# A nanobody on the helices and tail of a PadR regulator

The surface covered here is a mostly helical face, rich in aromatic and aliphatic side chains, bordered by a loop and the C-terminal tail. It belongs to the N-terminal domain-containing PadR transcription regulator protein of Brevibacterium aurantiacum, and the binder is a nanobody.

Target: MAPRRPNEDEEWLDARIESWVETYKKSMLTPAILALIAEHQPAGIATITDALTQRTGWQITERGLYRNVKRLQDSGFIANTDVNAPRTGAKRKELSLTKIGKEFLAGITDNFIELPDK

Starting nanobody: QVQLQESGGGLVQAGGSLRLSCAASGSISNIHSEGWYRQAPGKQRELVAHSILGLLIKYADSVKGRFTISRDNAKNTVYLQMNSLKPEDTAVYYCNAADLRGFLRGDGYWGQGTQVTVSS

This is the structural model for those sequences.
């Protein structure tokens, strides 16, 4: 049996790391979206999408972001409001955190950030 | 090699303000997390402020409402705005920063510290 080449082990490990990093990024979408809404509210989904990309450099489709926002709305963490453009009357959805959404974000933040031992 | 350099410390009267800066040199291209810690003589180092993505921010209770952590992505620099300073804020202040991999491993980079002295 031929020995494995060192770069094959490195490629395998790199793939495992990247898979884990993508899982981390997906799990972080919830607090990141809530925090961006808290910062920019009242804000449309395009504003939140642009802010997420600018702050993180993460590649997320607008469709992917929309699904996450909808799930958070359905769970009661995000409210939206129909707002009419002043001159055209066209309706737009503007996002804000509910009271429970603010508490959820704070709870995640308080339990996620821990002091390093050094 | 990545290095962090703090600046902006000094002597200030109680009630005054200081702004600390922490500039990253080397190849840390995207700061994922940053923090400020302080250590007074004879005491353990304590958290002052910590931020993930510049969005998930935690402050020590003793500084909440008076200190603000922020960053300038273009300059790869982290700031601590310190207002309404008190003599008990006297300490050496250290910055910590990490990219995503460093944050996940618990391996950040540390600065050498800058002295803040608040006289009554």
């Amino acid at each position: 049996m031929a020995p494995r080449r060192p770069n094959e082990d490195e490629e395998w490990l790199d793939a495992r790391i990247e898979s884990w990093v993508e899982t981390y990024k997906k799990s972080m979408l919830t607090p990141a979206i809530l925090a961006l809404i808290a910062e920019h509210q009242p804000a449309g989904i395009a504003t939140i999408t642009d802010a997420l990309t600018q702050r993180t450099g993460w590649q997320i489709t607008e469709r992917g972001l929309y699904r996450n926002v909808k799930r958070l709305q359905d769970s009661g963490f995000i409210a939206n409001t129909d707002v009419n453009a002043p001159r055209t009357g066209a309706k737009r959805k503007e996002l804000s955190l509910t009271k429970i959404g603010k508490e959820f974000l704070a709870g995640i933040t308080d339990n996620f950030i821990e002091l390093p031992d050094k | 090699q990545v290095q962090l350099q703090e600046s902006g410390g000094g002597l200030v009267q109680a009630g005054g303000s200081l702004r600390l800066s922490c500039a990253a040199s080397g190849s840390i291209s995207n700061i994922h997390s940053e923090g400020w810690y302080r250590q007074a003589p004879g005491k353990q180092r304590e958290l002052v402020a910590h931020s993930i993505l510049g969005l998930l921010i935690k402050y020590a209770d003793s500084v909440k409402g008076r200190f603000t952590i922020s960053r300038d992505n273009a300059k790869n620099t982290v700031y601590l705005q310190m207002n309404s300073l008190k003599p008990e804020d006297t300490a050496v202040y250290y910055c910590n920063a990490a990219d995503l991999r460093g944050f996940l491993r618990g391996d950040g980079y540390w600065g050498q510290g800058t002295q803040v002295t608040v006289s009554s």

All structures and binding outcomes here are computed, with no experimental measurements behind them. Numbering runs sequentially along each chain, not by an antibody scheme. Residues belong to the nanobody unless marked as the target's. Each mutant is built on the running best, initially the starting nanobody, and compared with it.

## The CDR loops on the helical face

Problem: Does H32W+L100F+F103M help or hurt predicted binding?

Solution: Hurts. In the starting design, H32 (CDR1), L100 and F103 (both CDR3) surround target Y24, with H32 hydrogen bonding to it. The mutant has no reliable pose. Larger rings may crowd the tyrosine, but no single edit can be blamed.

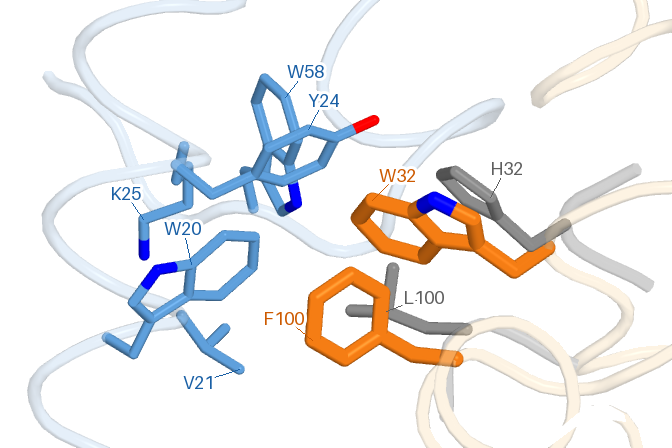
L100F and H32W near target Y24 and W58, with old side chains gray, new ones orange and target residues blue. Dashes in these pictures mark polar contacts in a single prediction; only those that persist from model to model count as bonds in the text.

Problem: Is the predicted effect of L53E+L56Y on affinity positive, negative, or null?

Solution: Negative. These CDR2 leucines lie against the target, L53 on T56 and W58, and L56 on P31. The mutant's placement is uncertain; burying a charge at 53 could be costly.

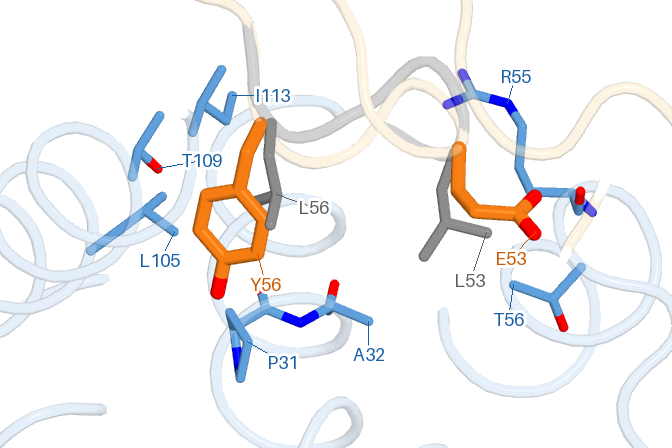
L56Y and L53E, overlaid on the earlier pose, near target P31 and T56.

Problem: Is the L53I variant expected to enhance binding?

Solution: No, predicted binding is about the same. Isoleucine keeps target T56 and W58 and adds target A32, so this spot seems to tolerate a reshaped hydrophobe.

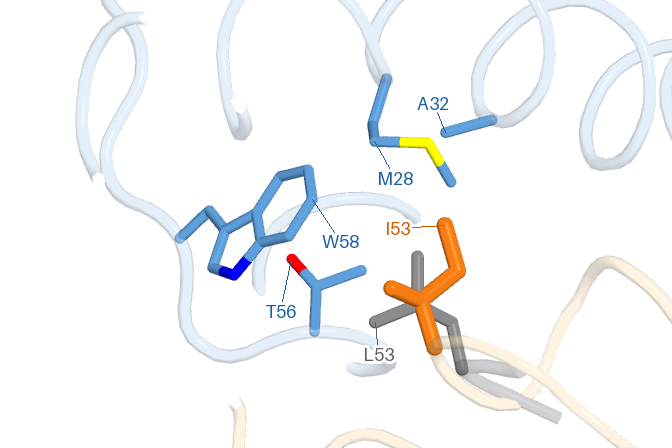
L53I beside target A32, T56 and W58.

Problem: Does L56T+L100Y help or hurt in the model?

Solution: Hurts. The leucines cover target P31 and Y24, respectively, and their replacements yield no dependable pose. Both bring hydroxyls to nonpolar contacts, a possible cost.

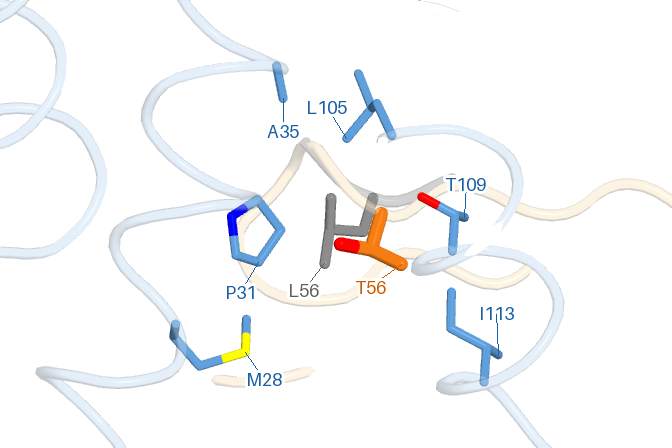
L56T, overlaid on the earlier pose, near target P31 and A35.

Problem: Is the computed effect of H32M+L53Y+L56W positive, negative, or null?

Solution: Negative. Methionine cannot reproduce histidine's hydrogen bond to target Y24, and both CDR2 leucines become bulky rings. With the pose unresolved, either could explain the decline.

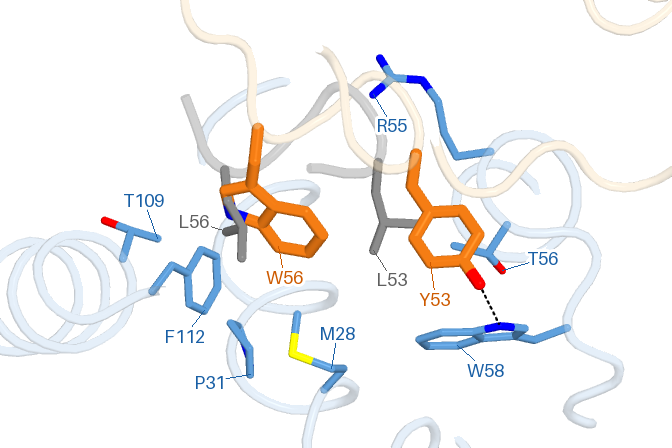
L56W and L53Y near target P31, T56 and W58.

Problem: Does the L53I+L56G+L104K variant enhance predicted binding?

Solution: No, it reduces it, and no trustworthy pose emerges. L53I is tolerated alone, so suspicion falls on the others: glycine removes the side chain covering target P31, and lysine puts a charge where CDR3's L104 meets target W20 and Y24.

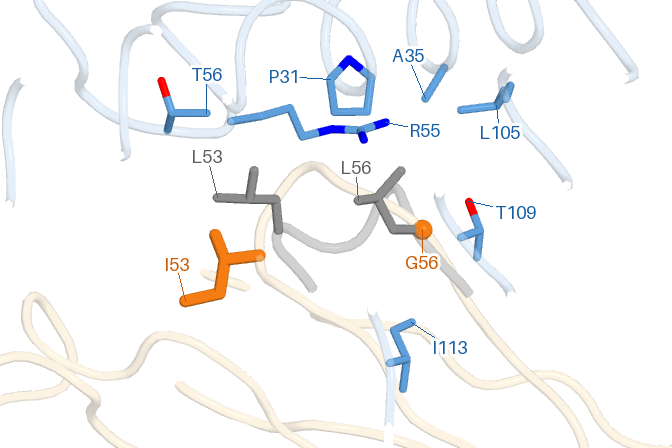
L53I and L56G, overlaid on the earlier pose, near target P31 and T56.

## Around target I17, Y24 and R55

Problem: Does N30D+I57T+R101Y help or hurt modelled binding?

Solution: Neither. Position 30 (CDR1) stays off the target, and 57 (CDR2) still only grazes target T109. In CDR3, Y101 settles onto target I17 and V21, where arginine only brushed I17. CDR2 gains target R55, but contacts with target A35 and K118 disappear, perhaps cancelling the gains.

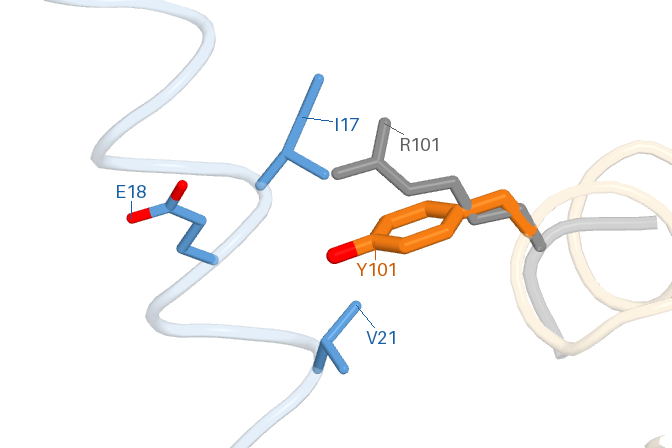
R101Y beside target I17, E18 and V21.

Problem: Is the predicted effect of L100R+F103Y positive, negative, or null?

Solution: Negative. Both original residues press on target Y24, and the mutant cannot be placed with confidence. Arginine near target K25 may be unwelcome, though this pair cannot separate the two edits.

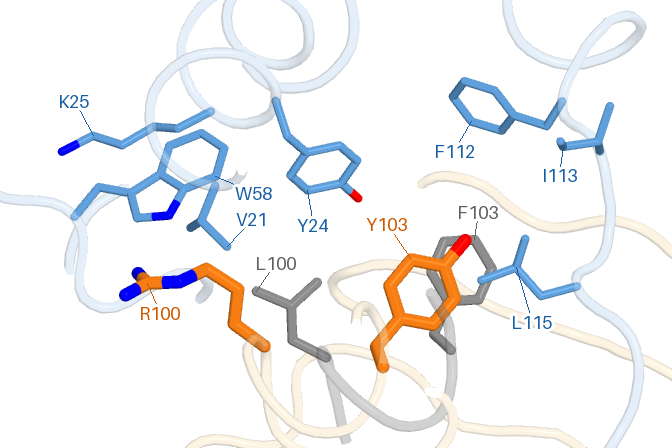
F103Y and L100R near target Y24, K25 and F112.

Problem: Is the L55F+L56T variant predicted to enhance binding?

Solution: No, predicted binding falls, with no reliable pose. CDR2's L55 nestles against target A32, A35 and L36, where a ring may not fit, while threonine offers target P31 less nonpolar surface than leucine.

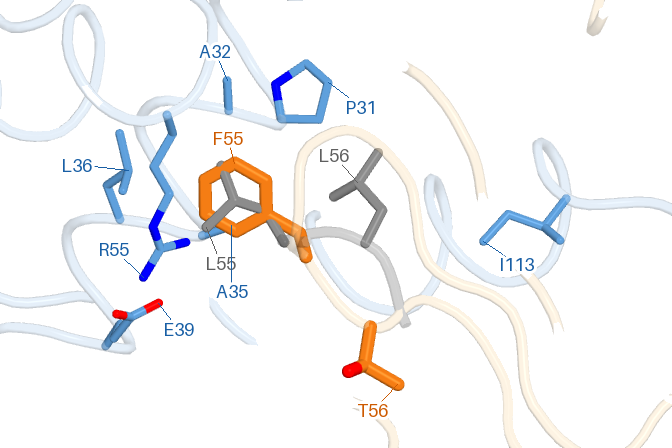
L55F and L56T, overlaid on the earlier pose, near target P31, A32 and L36.

Problem: Does L53F+F103N help or hurt predicted binding?

Solution: Neither. F53 keeps target T56 and W58 and adds target R55, while N103 gives up target Y24 and F112. A gain in one loop may offset a loss in the other.

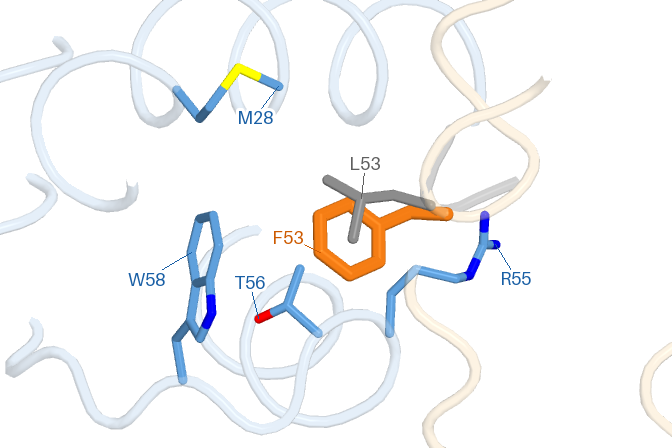
L53F beside target R55, T56 and W58.

Problem: Is the computed effect of R105F on affinity positive, negative, or null?

Solution: Positive. This CDR3 arginine has no lasting target contact, whereas phenylalanine lies on target I17 and V21, and L104 also reaches that valine. Covering this greasy helix patch apparently outweighs lost contacts with target W58 and K118. R105F enters the running best.

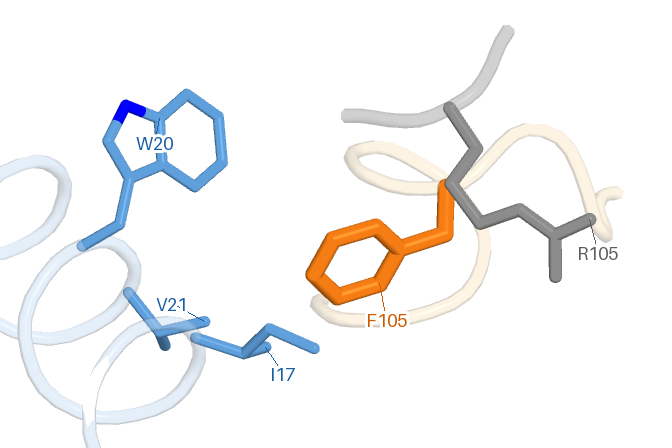
R105F beside target I17, W20 and V21.

## CDR2, CDR3 and the target's tail

Problem: Does the S33T+F103Y variant enhance modelled binding?

Solution: Yes, it does. T33 (CDR1) meets target L115, where serine made no steady contact. Y103 keeps target Y24, trades target F112 for I113 and L115, and hydrogen bonds to the backbone of target I113. Framework Y37 also bonds to target E114. A firmer hold on the tail probably explains the gain, and both edits carry forward.

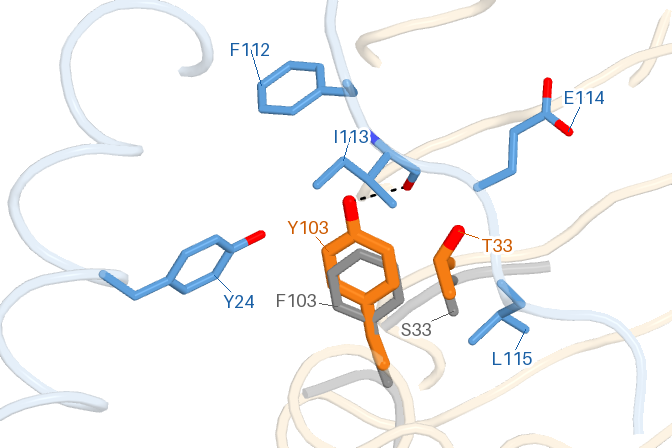
F103Y and S33T near target Y24, I113 and L115.

Problem: Does L55I help or hurt predicted binding?

Solution: Hurts, badly. Isoleucine keeps target L36 and R55 but loses target A35, and H32 leaves target W58. Branching near the backbone may fit poorly in this setting, though such small contact changes hardly explain so large a drop.

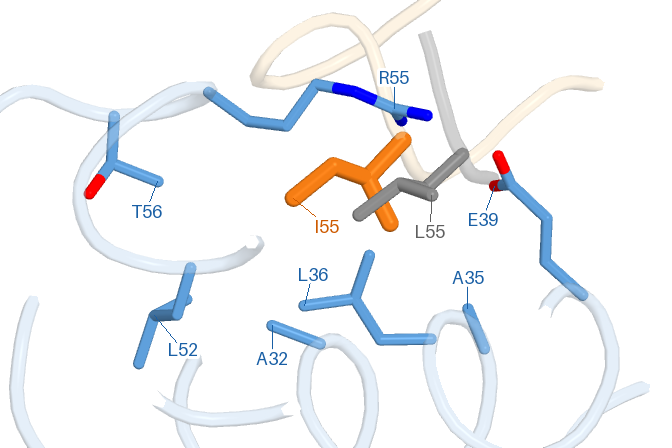
L55I beside target A35, L36 and R55.

Problem: Is the modelled effect of L100P+G106K positive, negative, or null?

Solution: Negative. Proline keeps target K25 but loses target Y24. In CDR3, K106 reaches target D117, where glycine skimmed target P116. T33 and N96 both release target L115, suggesting a looser hold on the tail.

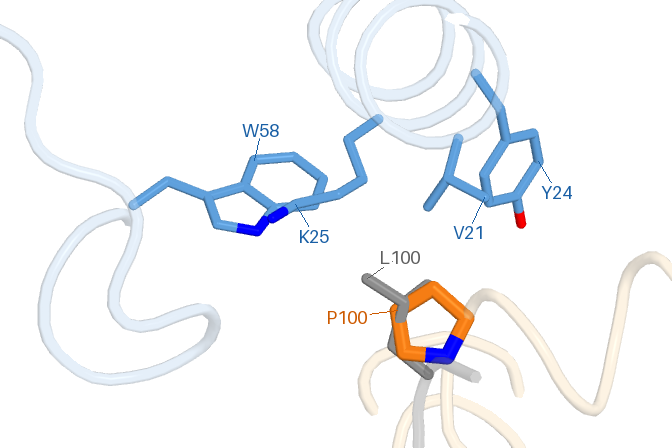
L100P near target Y24 and K25.

Problem: Is the L55S+L56Y variant expected to enhance binding?

Solution: No, it sharply reduces predicted binding, leaving the pose uncertain. Serine is probably too small and polar to replace leucine against target A35 and L36. Tyrosine also brings a hydroxyl to where L56 touches target P31 and F112.

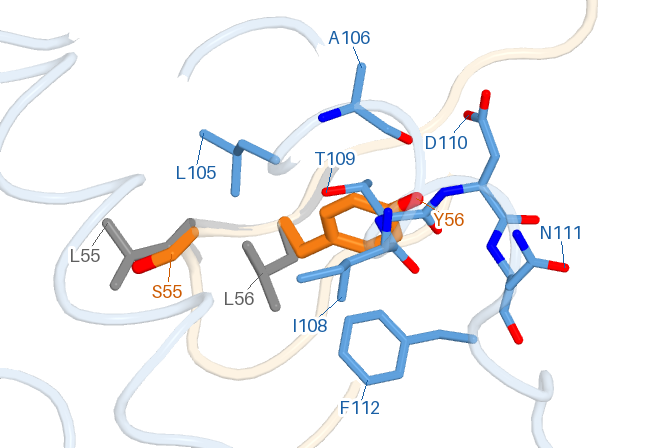
L56Y and L55S, overlaid on the earlier pose, near target T109 and F112.

Problem: Does L56F+L100P+G106K help or hurt in the model?

Solution: Helps. The two CDR3 edits hurt on their own, so L56F makes the difference. Its ring keeps target P31 and F112 and adds target A35 and T109, apparently filling a hydrophobic hollow. The pose shifts: P100 touches both target Y24 and K25, K106 makes only glancing contacts, and Y37 bonds to the backbone of target P116 instead of to target E114. All three edits join the running best.

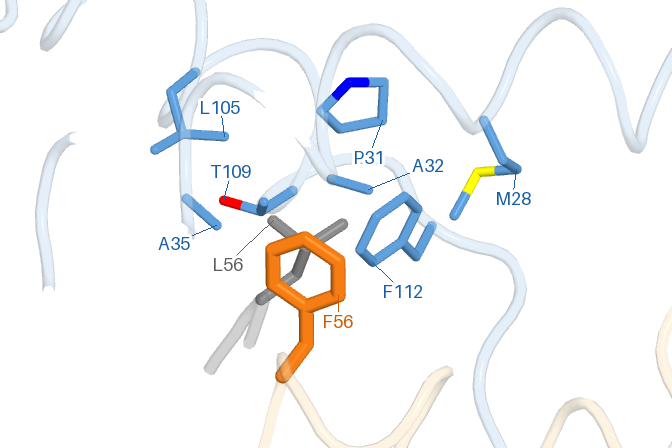
L56F among target P31, A35, T109 and F112.

Problem: Is the predicted effect of S51Y positive, negative, or null?

Solution: Strongly negative. This CDR2 serine just brushes target L115, and tyrosine finds no steady contact. The pose moves, pulling T33 off target L115 and Y37 off target P116. New bonds to target E114 evidently fail to compensate, and the bulky ring may act indirectly by disturbing the loop.

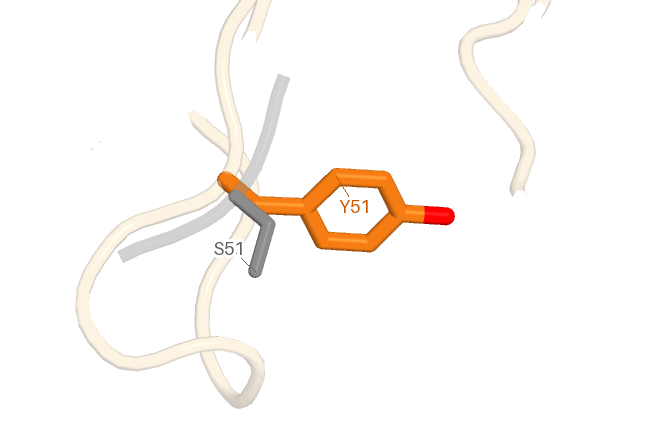
S51Y, with no target residue close enough to be drawn.

Problem: Does the G54Q+R101N variant enhance computed binding?

Solution: No, it greatly reduces it. Position 54 (CDR2) keeps its backbone hydrogen bond to target R55. However, R101 by now forms salt bridges with target D14 and E18, which short, neutral asparagine loses. Hydrogen bonds to the tail's backbone vanish too. The lost charge pairing is a plausible cause, although replacing glycine could also strain CDR2.

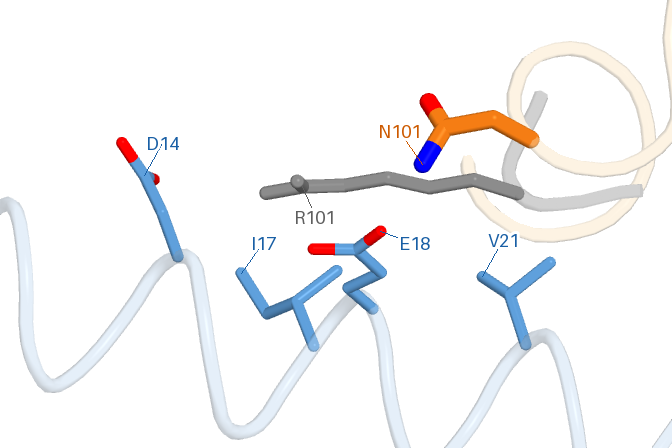
R101N near target D14, I17 and E18.

Problem: Does H50S+L55I help or hurt predicted binding?

Solution: Helps. In CDR2, S50 only grazes target L115, which histidine rested against. I55 keeps leucine's contacts with target A32, L36 and R55, and F56 gains target A32. L55I hurt alone earlier, so H50S or the changed surroundings, including F56, probably alter its effect; the contacts do not settle which. Both edits are kept.

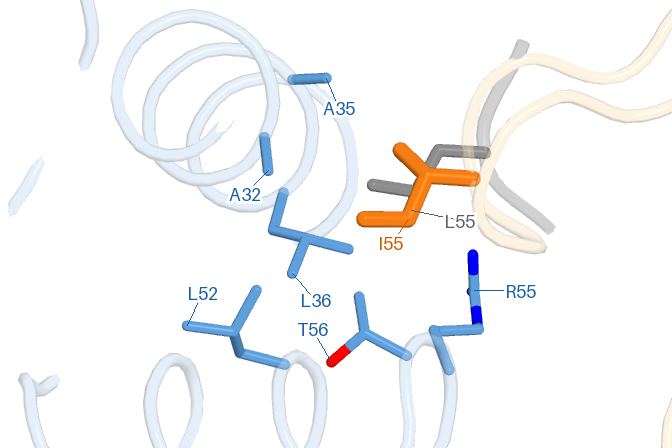
L55I beside target A32, L36 and R55.

## The whole interface

The best design carries S33T+H50S+L55I+L56F+L100P+F103Y+R105F+G106K. It is predicted to bind far better than the start, with a confidently modelled interface.

Final nanobody: QVQLQESGGGLVQAGGSLRLSCAASGSISNIHTEGWYRQAPGKQRELVASSILGIFIKYADSVKGRFTISRDNAKNTVYLQMNSLKPEDTAVYYCNAADPRGYLFKDGYWGQGTQVTVSS

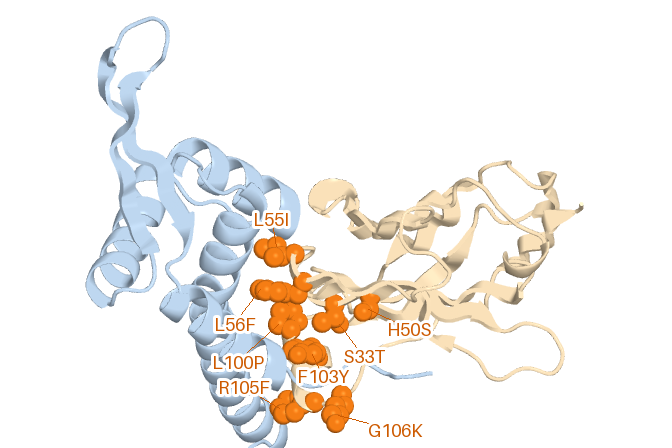
The final complex, with the target pale blue, the nanobody pale orange and changed side chains as orange spheres.

The predictions favor hydrophobic cover on the target's helices. Phenylalanine at 105 and leucine at 104 cover target I17, W20 and V21, while H32, P100 and Y103 surround target Y24. At the acidic edge, R101 pairs with target D14 and E18.

In CDR2, the models favor phenylalanine at 56, between target P31 and F112, and an aliphatic residue at 55 against target L36, with leucine or isoleucine depending on context. Position 53 appears to accept several hydrophobes. Along the tail, the favored arrangement has T33 on target L115, with Y103 and Y37 hydrogen bonding to the backbone.

The predictions argue against a bulky ring at 51. More tentatively, since the edits came in combinations, they disfavor small or hydroxyl-bearing residues at 56, serine at 55, charges at 53, 100 or 104, and giving up H32's hydrogen bond or R101's established salt bridges.